User: The target is the bacterial addiction module toxin RelE: MLKLIVTKQFESDFKKIPLEIKKITEIFLNSLKENPFDDNLKIKKLKGLNGNYWRLKVNFHYRLIYSITKDSIILHRIRHRKDIYRDF
The starting design is this antibody Fv: VH: EVQLQQSGVELVRAGSSVKMSCKASGYIFTDDFMNWVKQRPGQGLEWIGYNYPDDGKTAYNEKFKGKTTLTVDKSSSTAYMQLRSLTSEDSAVYFCARQESYSFSRSFRYWGQGTTLTVSS VL: DIQMTQIPSSLSASLGDRVSISCRASQDIEEYLNWYQQKPDGTIKLLIYFADVLHSGVPSRFSGSGSGTDYSLTISNLEQEDIATYFCQQGYELPLTFGGGTKLEIK

This is the structural model for those sequences.
Amino acid sequence: MLKLIVTKQFESDFKKIPLEIKKITEIFLNSLKENPFDDNLKIKKLKGLNGNYWRLKVNFHYRLIYSITKDSIILHRIRHRKDIYRDF
Amino acid sequence: EVQLQQSGVELVRAGSSVKMSCKASGYIFTDDFMNWVKQRPGQGLEWIGYNYPDDGKTAYNEKFKGKTTLTVDKSSSTAYMQLRSLTSEDSAVYFCARQESYSFSRSFRYWGQGTTLTVSS
Amino acid sequence: DIQMTQIPSSLSASLGDRVSISCRASQDIEEYLNWYQQKPDGTIKLLIYFADVLHSGVPSRFSGSGSGTDYSLTISNLEQEDIATYFCQQGYELPLTFGGGTKLEIK
């Protein structure tokens, strides 16, 4: 069982997203906590980054970036797909 | 399986103090907020406050500041609530409730069974 | 503090009925509204969070609705196990606050 860490950046991002996306995001976070590799989650491993980074497709427009360490799942960003990689 | 096992029934004299416990199992104790909730007989629910075991941060409902102290013991995965200067107003059932750090709704998915406190004069 | 007003305080209904419980906040809480069920033995379970999202394992006959200051819990096709007291709770700001509860009995 991995510890789920909510970063300050993720909290800030979460406040800015539309209410409907907030609801969907919490549903997927419940699933991600249970299994970060769940086949029902639309996830993709990100290449070209130093670390074990993943992207979850929240819906057509919104993306969530997390990483996996030995003992943790770290939530980094939740943004519109046009902004998700900016300065990342 | 997530479980929150609370300490047993307390019968105490007015003016004294009591410390009750909530032992967590089935999850990483330092992940999440441990909340405490009061329910007086025939009354609704009142939020007392939380402790975040990861860093020891607390938040209290102003109504309960001065009355309560919330602590944790990471080594035993146990949260504690101390009530002091007990009066009959403190007679209630007290629940611990887990709020996951990613639950931005601030909902409580897991609840202890409650500890009944009766304060006698 | 945000005041949560819950009505009715009690209600009695028949098996198979549809009932609704109202919860009003003293200010806009942006759908940060959760519903709980407390069984007669005192155990408490989460039913609904974010006004209308059904918690895992909760029967679909439970539903939530509302926005702004006005919210409701609807229970369709009442069953014996639904005998309980129901509470709303806002998660918008600290201190977290609860409605006064609705005791449901089945006649």
How does it sit?

Model: All structures and outcomes here are computed, and none has been tested experimentally. H: and L: mark the binder's heavy and light chains, numbered sequentially; unprefixed residues are the target's.

CDR-H3 lies between a target strand and its helices. H:Y102 rests against L4, L29, N30 and K33, H:F104 meets V6, F10 and F14, and H:S105 hydrogen-bonds to E26. Acidic residues pair with lysines: H:D54 with K3, H:D31 with K33, and L:E31 and L:D52 with K23. Each mutant is compared with the parent sequence, the best design so far.

User: Do H:Y102S and L:F50K together weaken or strengthen binding?

Model: They are predicted to weaken it greatly, and the mutant cannot be placed reliably. H:Y102 loses its ring and its hydrogen bond to N30. In CDR-L2, a ring lying against K23 and E26 becomes a positive charge that might repel K23. Either mutation could be responsible.

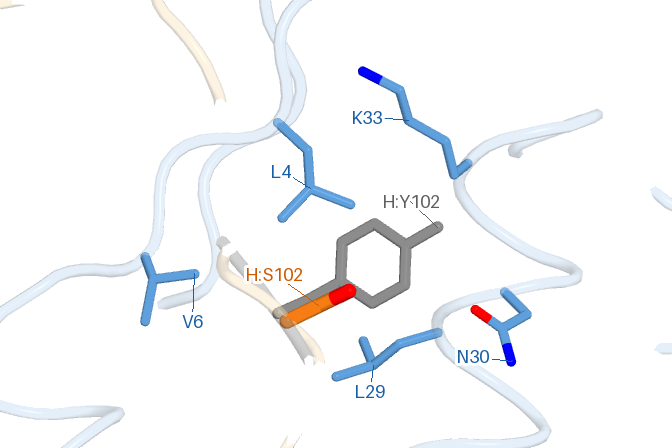
H:Y102S, overlaid on the earlier pose near L4, L29, N30 and K33, with the old side chain gray, the new one orange and target residues blue. These views use one predicted model apiece and draw its polar contacts as dashes; some don't hold up in repeat predictions, and the text doesn't count them.

User: Is H:S101N harmful or helpful to the complex?

Model: Helpful, by prediction. This CDR-H3 serine only grazes L4 and V6. Asparagine reaches further, hydrogen-bonding to the L4 backbone and resting against V6, and an amide plausibly suits the strand's exposed backbone. H:D31 also gains bonds to K3 and the L4 backbone. This becomes the parent sequence.

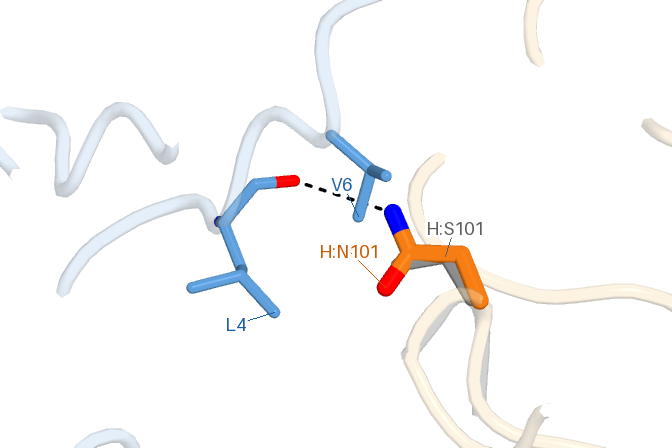
H:S101N beside L4 and V6.

User: Give a verdict on H:Y102S alone: tighter, looser or the same?

Model: Much looser in the model. Of the tyrosine's partners, serine keeps only L29, and H:D31 loses its salt bridges to K3 and K33. Serine seems too small to span the space between strand and helix.

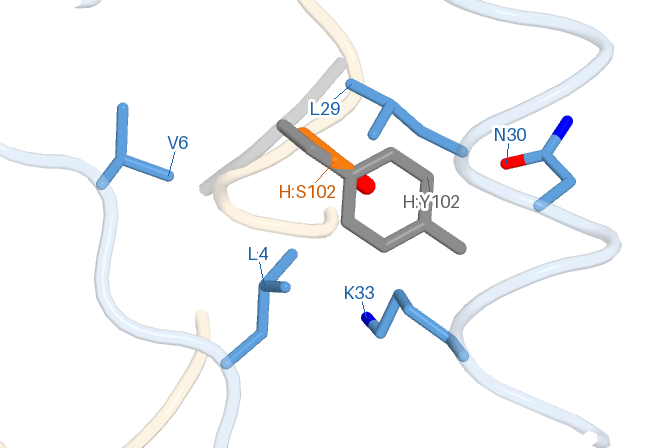
H:Y102S among L4, V6, L29, N30 and K33.

User: Does H:S103K strengthen binding?

Model: No, predicted binding gets far weaker. The CDR-H3 serine just brushes E26, and lysine forms a salt bridge with it. However, the H:S105 backbone bond to E26 and the L:E31 bridge to K23 disappear. The long side chain may disturb an already well-partnered glutamate.

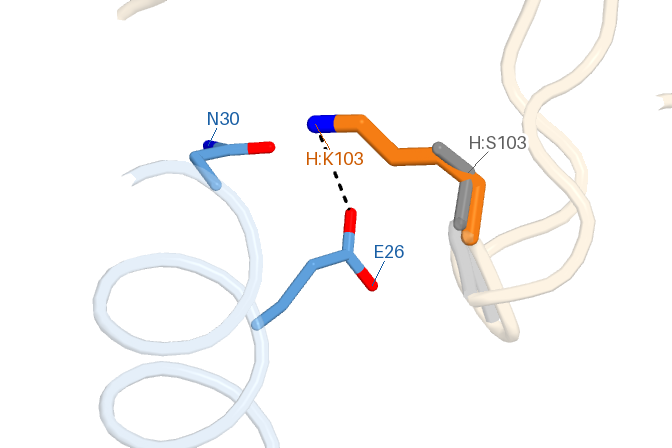
H:S103K near E26 and N30.

User: Does L:D52L hurt binding?

Model: Yes, it is expected to hurt badly. This CDR-L2 position trades its salt bridge with K23 for a hydrophobic contact with L19, while H:I28 and H:D31 lose their hold on K3. The charge pair probably helps position the whole binder.

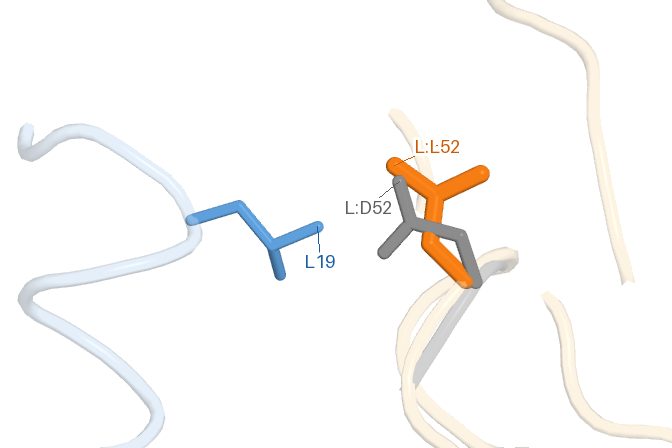
L:D52L near L19, with the old binder overlaid on the new pose.

User: Is binding lost with H:D31S?

Model: No, the model shows a gain. In CDR-H1, serine still touches K3 but gives up the salt bridges to K3 and K33 and the bond to the L4 backbone. Neighboring H:D32 now pairs with K33, which may compensate, though the contacts don't fully explain the improvement. The parent sequence now carries H:S101N and H:D31S.

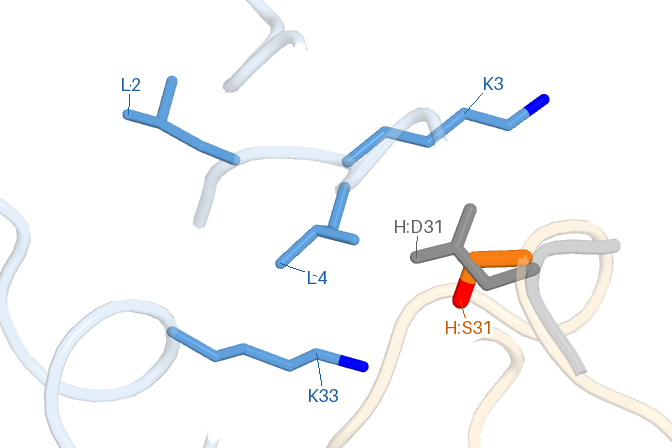
H:D31S near L2, K3, L4 and K33.

User: Do H:F104L and L:Y32V weaken or strengthen binding?

Model: They weaken computed binding sharply. Leucine keeps F14 and the backbone bond to E26, but exchanges F10 for K22. In CDR-L1, valine loses the tyrosine's faint contact with F14 and K22, and the H:R109 bridge to E26 also goes. Removing aromatic bulk near the target's phenylalanines may be the cost, but neither mutation is isolated.

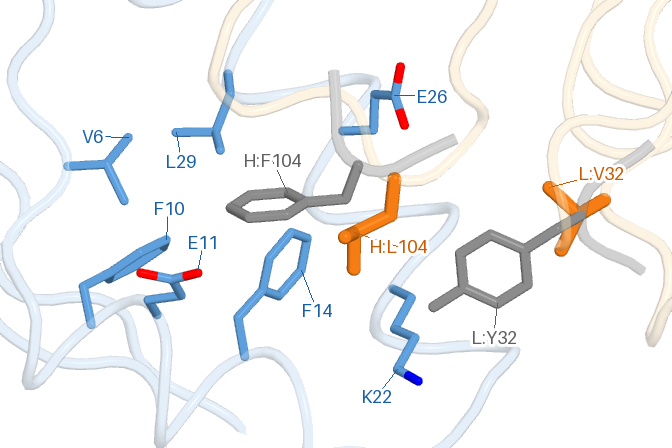
H:F104L and L:Y32V near F10, F14, K22 and E26.

User: Is H:Y102G harmful or helpful?

Model: Very harmful, the prediction says. Glycine merely skims L4, V6 and E26, and H:N101 loses its bond to the L4 backbone. New contacts from H:E100, H:S103 and H:F104 apparently cannot replace the ring.

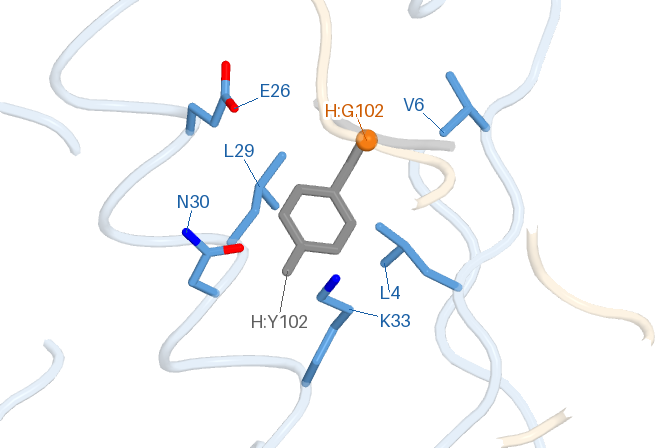
H:Y102G among L4, V6, E26, L29, N30 and K33.

User: And the verdict on H:E100P: tighter, looser or the same?

Model: About the same, as modelled. The CDR-H3 glutamate hardly reaches K33, and proline has no lasting target contact. H:S103 gains a bond to E26 while L:Y49 loses one to N30, so the changes may cancel. The parent sequence stays.

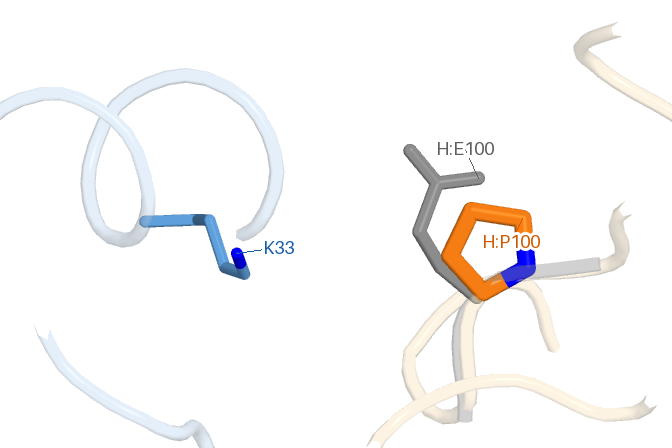
H:E100P near K33.

User: Does H:Y102D strengthen binding?

Model: No, predicted binding falls steeply. Aspartate touches L4 and L29 and forms a salt bridge with K33, but N30 is released and the pose shifts. The H:D32 bridge to K33 and the H:S105 backbone bond to E26 are lost. A charge seems a poor substitute for a ring beside these leucines.

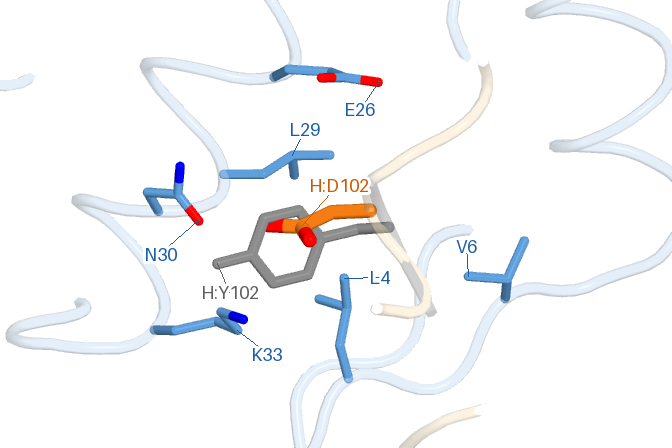
H:Y102D among L4, L29, N30 and K33.

User: Does H:Y102P hurt binding?

Model: Yes, severely in the model, which finds no dependable placement. Proline lacks the tyrosine's reach across L4, L29 and K33, offers no hydroxyl to N30, and may also distort the loop.

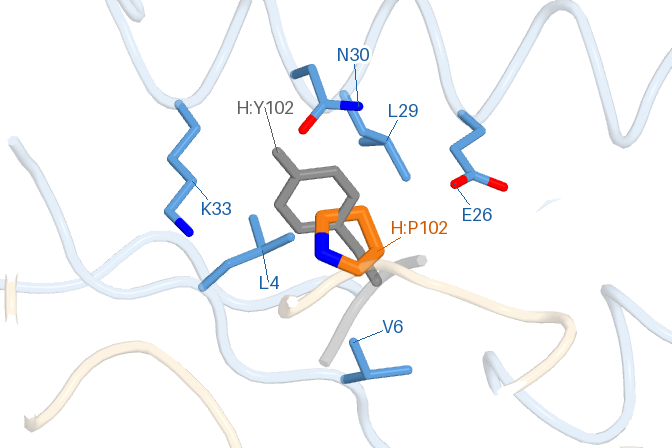
H:Y102P near L4, L29, N30 and K33.

User: Is binding lost with H:Y27E and H:Y102L?

Model: Yes, a large decline is predicted, with the binder's position left uncertain. H:Y27 in CDR-H1 only brushes M1 in the parent sequence. Given the other results at H:102, I suspect leucine cannot replace the ring's reach and hydroxyl, but this pair cannot establish that.

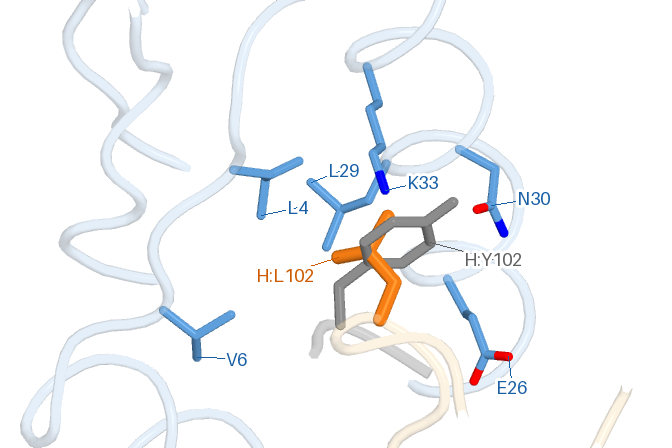
H:Y102L near L4, L29, N30 and K33.

User: Do H:G26A and H:N101Q weaken or strengthen binding?

Model: They weaken it, by prediction. Alanine in CDR-H1 loses the glycine's slight touch on M1. Glutamine keeps the L4 backbone bond and adds the V6 backbone and contact with I5, yet H:I28 leaves M1 and L2, and H:D54 loses K3. Either mutation might displace the binder from the start of the target chain.

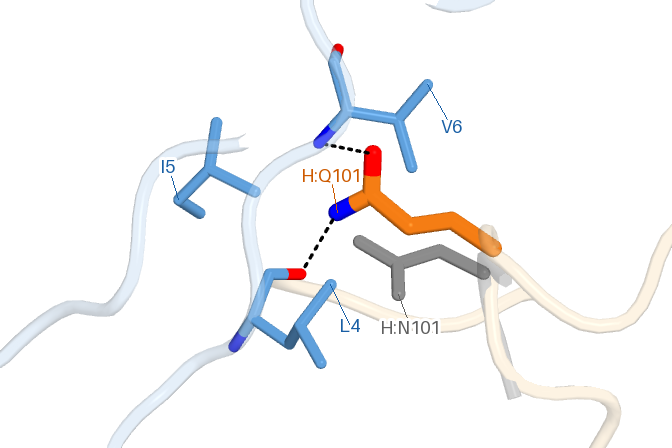
H:N101Q beside L4, I5 and V6.

User: Is H:R109G harmful or helpful?

Model: Harmful, in the computed complex. This CDR-H3 arginine forms a salt bridge with E26 and a hydrogen bond with N30. Glycine makes neither, and L:Y49 loses its N30 bond too. The arginine likely supports a polar network along that helix.

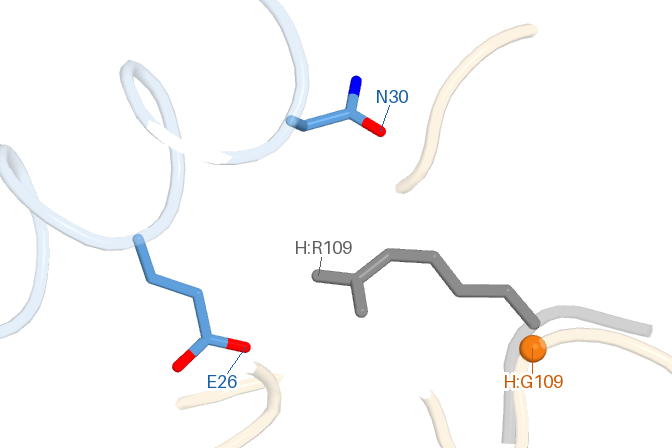
H:R109G near E26 and N30.

User: What about L:V53I with L:Y92K: tighter, looser or the same?

Model: Predicted tighter. Isoleucine in CDR-L2 meets K23 and I27 as valine does, perhaps more snugly. L:92 in CDR-L3 has no consistent target contact before or after, while H:S103 gains a hydrogen bond to E26. The contacts don't settle which mutation helps, and both are kept.

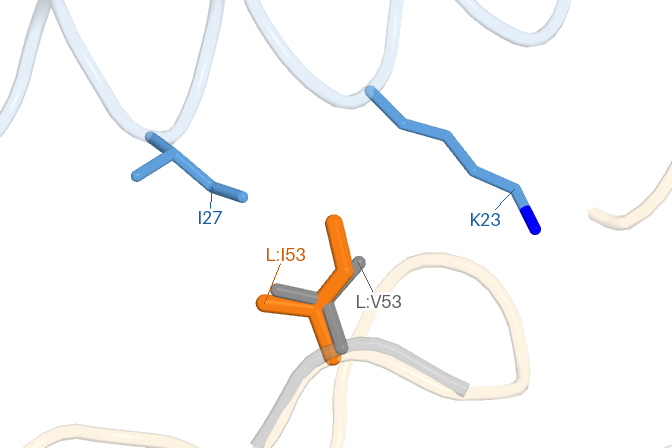
L:V53I beside K23 and I27.

User: Which design comes out best?

Model: The one carrying H:D31S, H:S101N, L:V53I and L:Y92K. It is predicted to be far better than the start, with a confidently modelled interface.

Its sequence is: VH: EVQLQQSGVELVRAGSSVKMSCKASGYIFTSDFMNWVKQRPGQGLEWIGYNYPDDGKTAYNEKFKGKTTLTVDKSSSTAYMQLRSLTSEDSAVYFCARQENYSFSRSFRYWGQGTTLTVSS VL: DIQMTQIPSSLSASLGDRVSISCRASQDIEEYLNWYQQKPDGTIKLLIYFADILHSGVPSRFSGSGSGTDYSLTISNLEQEDIATYFCQQGKELPLTFGGGTKLEIK

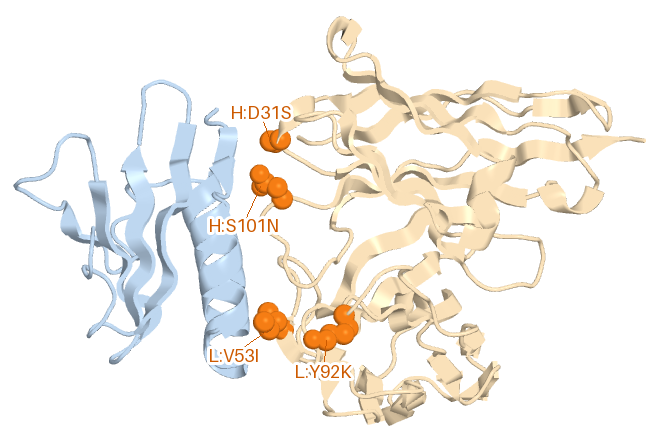
The final complex, with the target pale blue, the binder pale orange and side chains differing from the start as orange spheres.

User: What does this target want from a binder?

Model: The predictions favor tyrosine at H:102 most clearly, spanning L4, L29 and K33 and hydrogen-bonding to N30. Beside it, they favor asparagine at H:101 for the L4 backbone. Around E26, they favor small polar residues, H:S103 and H:S105, along with the positive H:R109.

K23 is best served by an acid at L:52, supported by L:E31, while H:D54 pairs with K3 and serine outperforms aspartate at H:31. The rings of H:F104, against F10 and F14, and L:F50, against K23 and E26, look worth keeping, as does a branched hydrophobic residue at L:53 near I27, though these are only changed alongside other mutations.

The models argue against shrinking or charging H:102, putting lysine at H:103, or removing the charges at L:52 and H:109. A new salt bridge is no assurance of better predicted binding when the surrounding contacts give way.